User: The target is the pilus assembly protein of Nocardioides daphniae: MPLLMVMILLAVQFSMYHLGRQTASSAARETARVMRVTGDPAAARARGQVYIDQVGKGVLDAPEIVIRPLGTDRVQVEVTGKSLKVLPWVPAITQKVEAPVERFVEAS

The starting binder is: SNDYDDDDNEIDDLIDDIKILLQIHAIVTALKEEVIKESKGGGSKETIFEISVATIFNIVLLSLIIEKIYKLLNN

A model of the two together, with the target as the first chain:
């Protein structure tokens, strides 16, 4: 029974978890960018979802994108999902990005 | 300009990385010890090679854990 195979699987698990976090963070930033420009949460979520489908397929499963206003001039974008689970206790991926809403200032 | 604030992610990411790396280290250590116990009567070259690589792998894991702890303390 090769100990090496187990070590490779564990290294792959950690790499996929890290990649999933990077993908979620990038999707959150893309969603925030569109939210800042358009002020339309549905368009922003759609754009973030397209990004995940293009870049994060197989790395970030069951992605959810949530946009929350923070006061009058900021938004929080939260992207959650699951990475490859070789280890049963690996936590779900959660990444949050806060951004100013420059369009909000112009719109109000 | 584009000012994205994700400082909370960085700390949480470091903590999660440390936890996962410690679990990986524990699993590899346990498997290495089991291989050592089963080879006590005479190890093959393949078994000795696997134990040596696992030891090196664990040293690399500890180095990564220390690096992440250092970043956490300096954050």
């Amino acid at each position: 029974m090769p100990l090496l195979m187990v070590m490779i699987l564990l290294a792959v698990q950690f790499s996929m978890y890290h990649l999933g976090r990077q993908t979620a963070s990038s999707a959150a930033r893309e969603t925030a960018r569109v939210m800042r420009v358009t002020g339309d949460p549905a368009a922003a979520r759609a754009r973030g979802q397209v990004y995940i489908d293009q870049v994060g397929k197989g790395v970030l499963d069951a992605p959810e994108i949530v946009i929350r206003p923070l006061g009058t001039d900021r938004v929080q974008v939260e992207v959650t999902g699951k990475s490859l689970k070789v280890l049963p206790w690996v936590p779900a991926i959660t990444q949050k990005v806060e951004a100013p809403v420059e369009r909000f200032v112009e719109a109000s | 300009s584009n000012d994205y604030d994700d400082d909370d992610n960085e700390i949480d990411d470091l903590i999660d990385d440390i936890k996962i790396l410690l679990q990986i280290h524990a699993i590899v250590t346990a498997l290495k010890e089991e291989v050592i116990k089963e080879s006590k009567g005479g190890g093959s070259k393949e078994t000795i090679f696997e134990i040596s690589v696992a030891t090196i792998f664990n040293i690399v894991l500890l180095s990564l854990i220390i690096e992440k702890i250092y970043k956490l303390l300096n954050n």

Model: All structures and binding effects here are computed, not measured.

User: Is the variant with binder Leu21 to Lys and Phe57 to Glu a stronger predicted binder than the starting design?

Model: No, far weaker, with no reliable pose. Leu21, on the first helix, lay against target Phe14, and Phe57, on the second, against target Met7. Charges probably suit these greasy partners poorly, though neither change is tested alone.

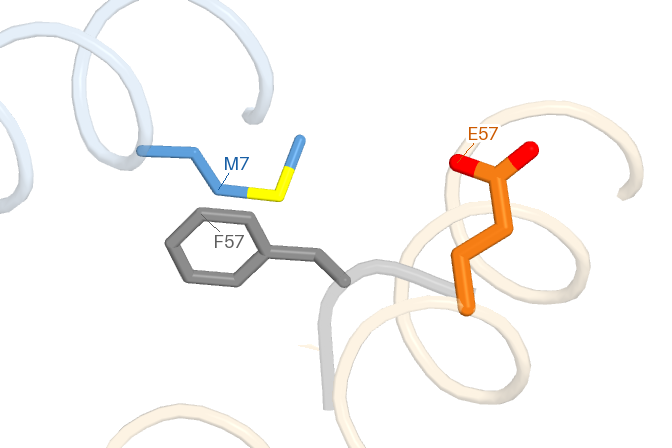
Phe57 to Glu near target Met7, overlaid on the earlier pose, with old side chain gray, new orange and target blue. Dashes in these pictures mark polar contacts in a single prediction; the text counts only contacts that most of the models share.

User: Is predicted binding gained or reduced with Ile24 to Glu?

Model: Sharply reduced, and the binder finds no convincing placement. Ile24, on the first helix, rested on target Leu10. Burying a carboxylate against that hydrocarbon likely costs too much.

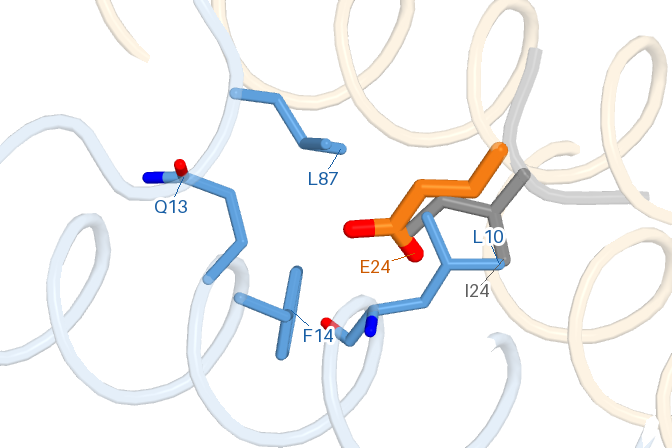
Ile24 to Glu near target Leu10, Gln13 and Phe14.

User: What happens to binding with Ile27 to Val and Ala54 to Asp?

Model: It is predicted to plunge, leaving no dependable pose. Ile27 touched target Leu10 and Trp89, while Ala54 sat against target Leu3 and Met7. Valine's shorter reach, aspartate's charge or both could be responsible.

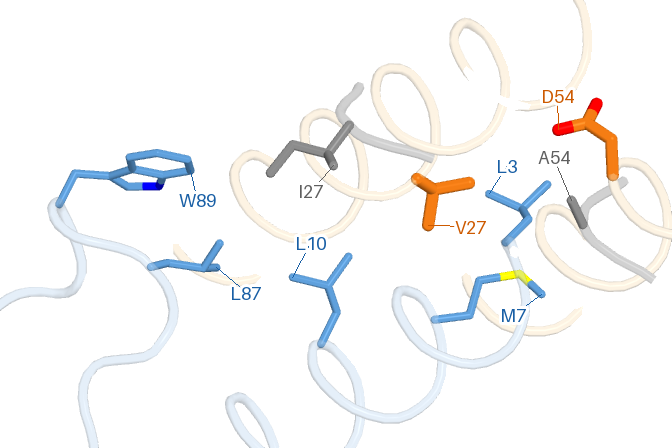
Ile27 to Val and Ala54 to Asp near target Leu3, Met7, Leu10 and Trp89, overlaid on the earlier pose.

User: Is the Gln23 to Ala variant predicted to be stronger or weaker than the running best?

Model: Stronger, so it becomes the running best. Alanine keeps glutamine's contact with target Trp89, suggesting that a methyl group suffices beside this ring. Elsewhere, binder Glu50 gains a hydrogen bond to target Leu4's backbone, while binder Ile27 leaves Trp89.

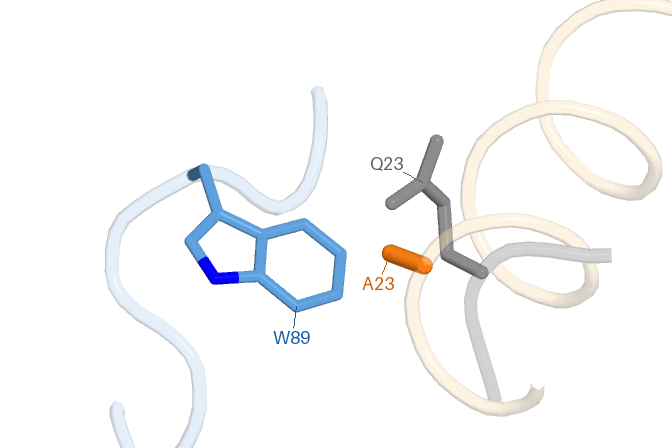
Gln23 to Ala beside target Trp89.

User: Can the Asn9 to Asp variant out-bind the running best?

Model: No, it falls far short in the prediction, with no credible pose. Asn9, early in the first helix, hydrogen-bonded to target Gln95 and the backbone of target Lys96. Aspartate has a similar shape but is charged and cannot donate a side-chain hydrogen bond, which may matter along this strand.

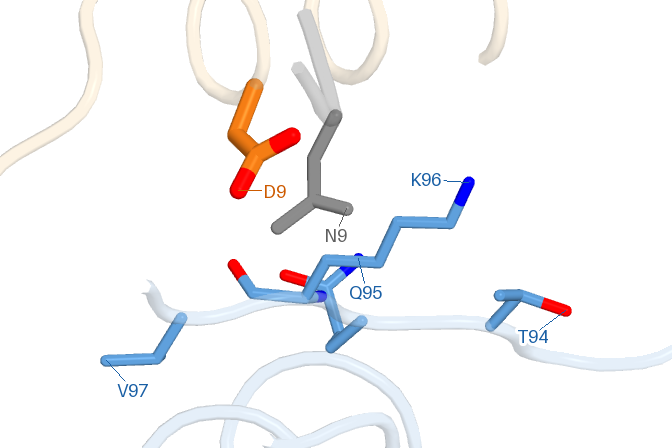
Asn9 to Asp near target Gln95 and Lys96.

User: Compare Asp17 to Thr plus Glu46 to Met with the running best: which is expected to bind more tightly?

Model: The running best, by far; the variant's placement is uncertain. Asp17 touched target Phe14 and formed a salt bridge with target Arg21, which neutral threonine cannot do. Glu46, on the second helix, touched target Met1, and its replacement may also contribute.

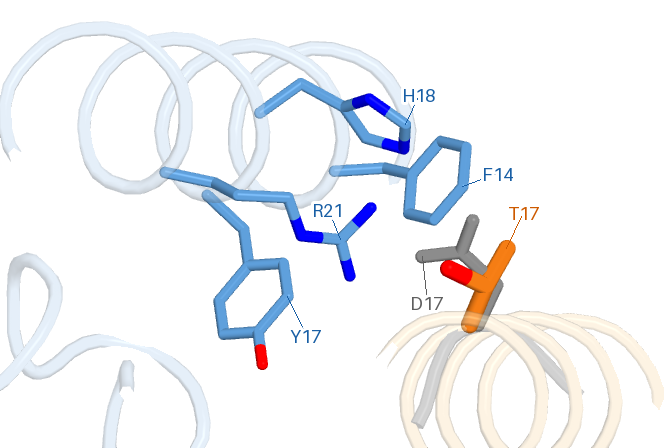
Asp17 to Thr near target Phe14 and Arg21, overlaid on the earlier pose.

User: Is the variant with Asn9 to Gln and Leu31 to Val a stronger predicted binder than the running best?

Model: No, much weaker. Gln9 bonds to the backbone of target Thr94 and Lys96 but loses the bond to target Gln95. Val31 keeps target Leu3 but loses Val6. The binder's opening loop also gives up contacts with target Val97, Glu98 and Ala99, perhaps displaced by the longer glutamine.

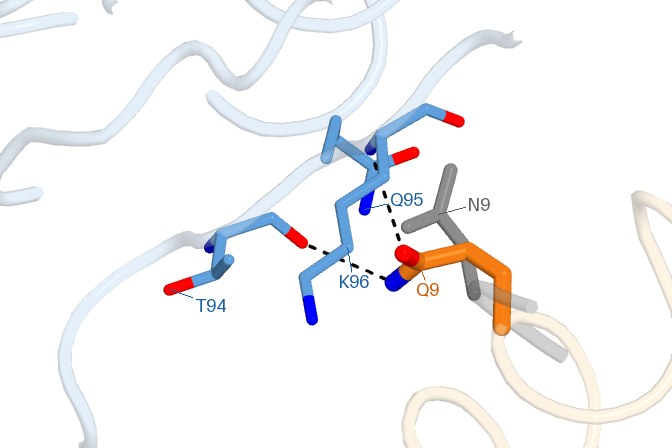
Asn9 to Gln near target Thr94, Gln95 and Lys96.

User: Is predicted binding gained or reduced with Lys32 to Leu and Val53 to Trp?

Model: Greatly reduced, and the binder docks differently. Lys32 only grazed target Leu3, and Leu32 has no lasting partner. Val53, on the second helix, touched target Leu4, whereas Trp53 meets target Leu10 and Phe14. Its bulk may force the rearrangement.

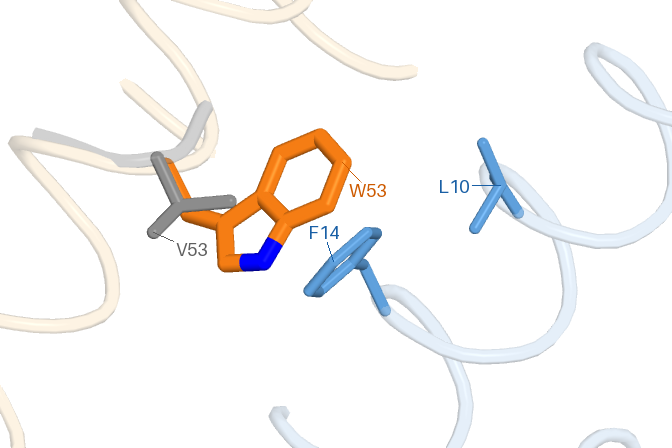
Val53 to Trp near target Leu10 and Phe14, with the old binder overlaid on the new pose.

User: What happens to binding with Asp3 to Pro and Ile24 to Met?

Model: It likely goes up, and both changes are carried forward. Met24 keeps target Leu10 and adds Phe14, plausibly because it is long and flexible yet still nonpolar. Pro3, in the opening loop, only brushes the target but removes an acid near target Glu98. Either could help.

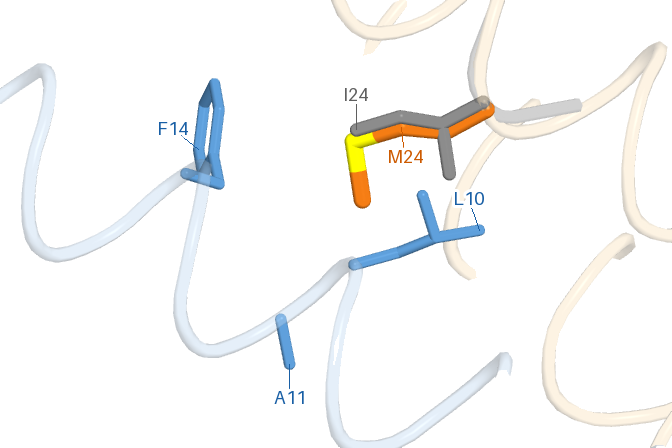
Ile24 to Met near target Leu10, Ala11 and Phe14.

User: Is the variant with Tyr4 to Val and Lys32 to Ala predicted to be stronger or weaker?

Model: Far weaker, without a trustworthy pose. Tyr4 reached from the opening loop across target Ala32, Val97 and Ala99, a span valine probably cannot cover. Lys32 had little contact, so losing the ring is the likelier cause.

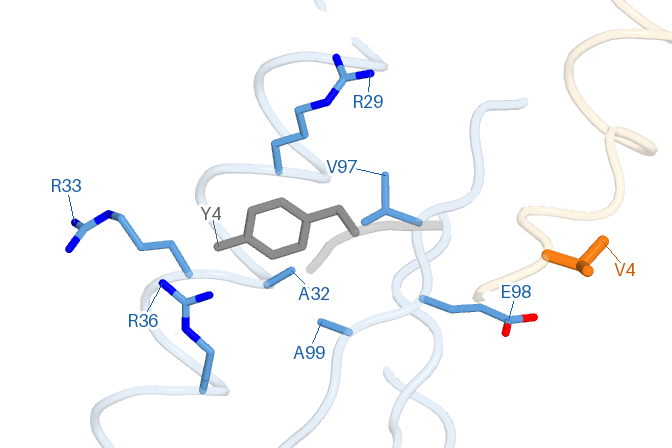
Tyr4 to Val near target Ala32, Val97 and Ala99, overlaid on the earlier pose.

User: Can Ile27 to Phe with Phe57 to Leu out-bind the running best?

Model: No, it is predicted to fall far short and has no settled pose. Ile27 met target Leu10, and Phe57 met target Met7. Both replacements are hydrophobic, so shape seems to matter too, at one position or both.

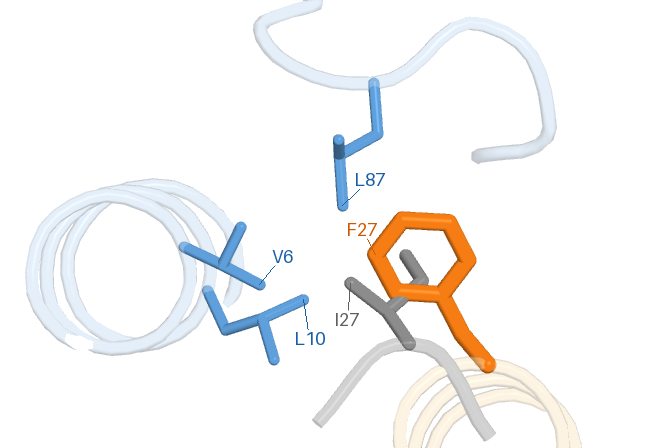
Ile27 to Phe near target Val6, Leu10 and Leu87.

User: Compare Asp13 to Asn plus Val53 to Ala with the running best: which is expected to bind more tightly?

Model: The variant, which becomes the running best. Asn13, on the first helix, loses the salt bridge to target Arg21 but keeps the hydrogen bonds to it and target Gln95. Ala53 withdraws from target Leu4 and only skims Met7. Meanwhile, binder Tyr4 gains target Arg33 and binder Glu46 gains target Met1. The binder may seat better, but neither change can be credited alone.

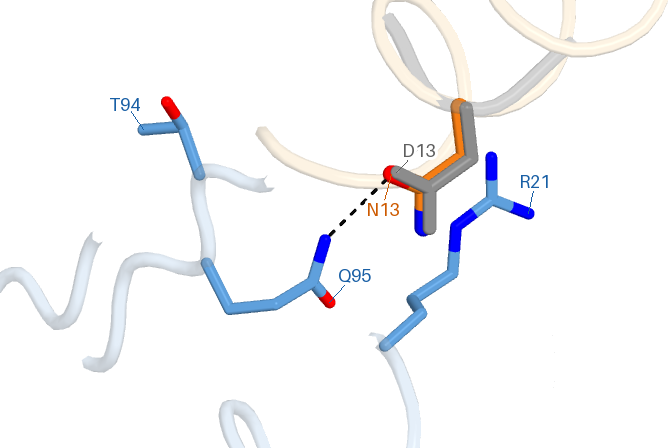
Asp13 to Asn near target Arg21, Thr94 and Gln95.

User: Is the variant with Asp16 to Glu and Gly43 to Pro a stronger predicted binder?

Model: No, about equivalent, so the running best stays. Asp16 rested on target Pro91, while Glu16 only grazes it and Tyr17. Position 43, between the binder's helices, has no stable target contact either way. Binder Tyr4 loses several contacts, and why that costs so little is unclear.

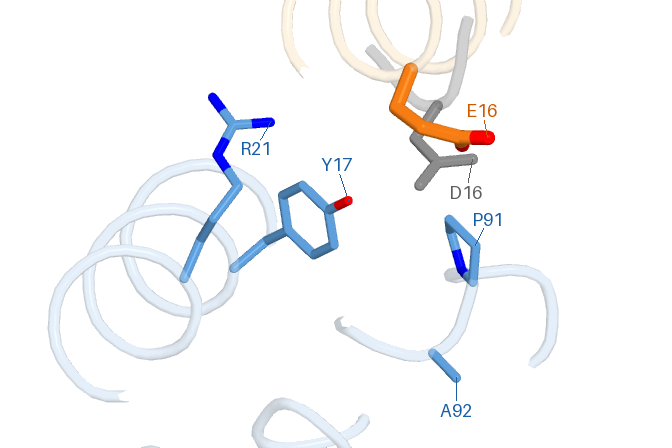
Asp16 to Glu near target Tyr17 and Pro91.

User: Is predicted binding gained or reduced with Ile20 to Met and Thr55 to Glu?

Model: Neither; it is about unchanged, and neither is kept. Met20 retains isoleucine's contacts with target Phe14, Tyr17, Trp89 and Pro91 and adds Val90, so this hydrophobic patch seems to accept either. Position 55 stays out of the interface.

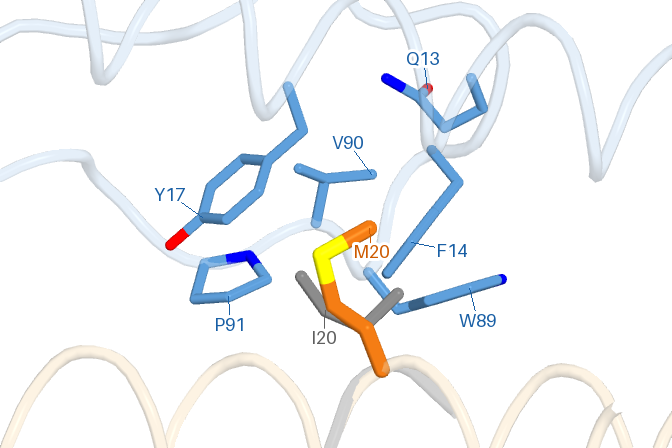
Ile20 to Met near target Phe14, Tyr17, Trp89, Val90 and Pro91.

User: What happens to binding with Asn9 to Asp and Ala53 to Val?

Model: It likely drops steeply. Asp9 keeps the bond to target Lys96's backbone but loses target Gln95, while Val53 regains target Met7. Binder Tyr4 loses contacts, and binder Asp6 loses its salt bridge with target Arg29. Asp9 is the main suspect, given its earlier result alone.

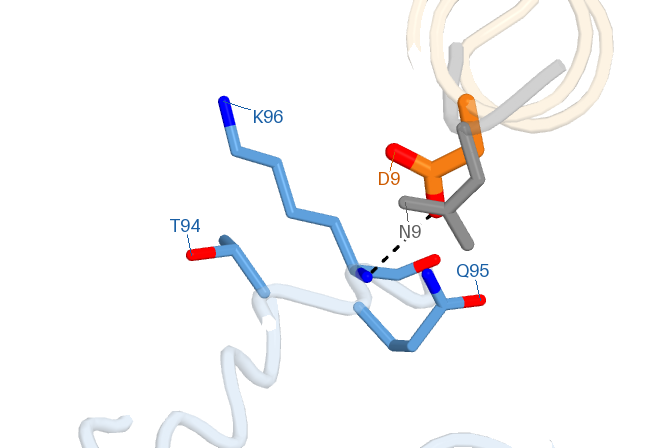
Asn9 to Asp near target Thr94, Gln95 and Lys96.

User: Is the Asn13 to Gln variant predicted to be stronger or weaker?

Model: Much weaker. Gln13 still touches target Arg21 and bonds to target Gln95, but its backbone hydrogen bond to Arg21 disappears, as does binder Tyr4's contact with target Arg33. The extra methylene probably upsets a spacing that aspartate and asparagine both fit.

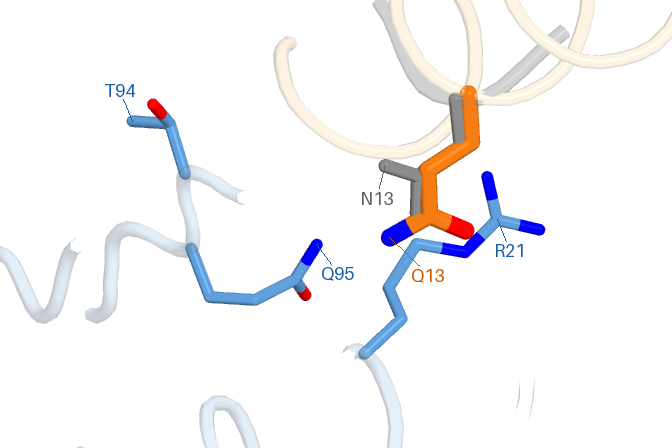
Asn13 to Gln near target Arg21 and Gln95.

User: Can Glu50 to Met with Ala54 to Leu out-bind the running best?

Model: No, predicted binding falls far short, with no clear pose. Glu50 hydrogen-bonded to the backbone of target Leu3 and Leu4, at the start of a helix, a job methionine's side chain suits poorly. Leucine may also crowd target Leu3 and Met7 where Ala54 fitted.

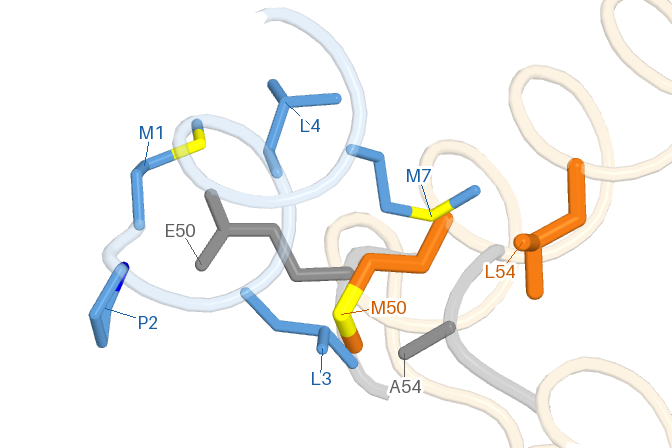
Glu50 to Met and Ala54 to Leu near target Met1, Leu3, Leu4 and Met7.

User: Compare Asp8 to Gly plus Ala53 to Tyr with the running best: which is expected to bind more tightly?

Model: The running best does. Gly8 removes a charge near target Glu98 but may loosen the first helix. Tyr53, like alanine, only skims target Met7. Binder Glu46 and Glu50 lose target Met1, and Glu50 loses its bond to target Leu4, perhaps because the ring nudges the second helix.

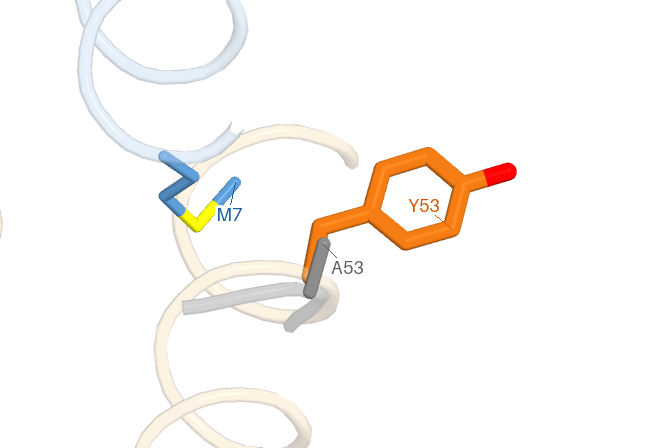
Ala53 to Tyr beside target Met7.

User: Which design is best overall, and what does this target want?

Model: The best carries Asp3 to Pro, Asp13 to Asn, Gln23 to Ala, Ile24 to Met and Val53 to Ala, and is predicted to bind far better than the start: SNPYDDDDNEIDNLIDDIKILLAMHAIVTALKEEVIKESKGGGSKETIFEISAATIFNIVLLSLIIEKIYKLLNN

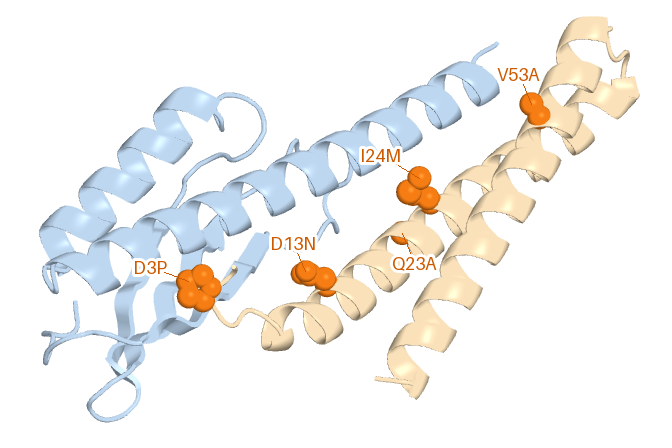
The final complex, target pale blue and binder pale orange, with changed side chains as orange spheres.

The predictions favor a nonpolar binder face along the target's first helix and Trp89: Ile or Met at 20, Leu21, Met24, Ile27, Val28, Leu31 and Phe57, with small alanines at 23, 53 and 54. They also favor well-spaced polar groups: binder Asn9 and Asn13 against target Gln95, Lys96 and Arg21, binder Asp17 paired with Arg21, and binder Glu50 at the start of the target helix. The binder's opening loop contributes Tyr4's ring and a backbone bond from Asp5 to target Glu98.

The clearest things to avoid are Glu at 24, Asp at 9 and Gln at 13. Paired changes also argue, less directly, against other charges on the nonpolar face, bulk at 53 or 54, and shrinking Tyr4.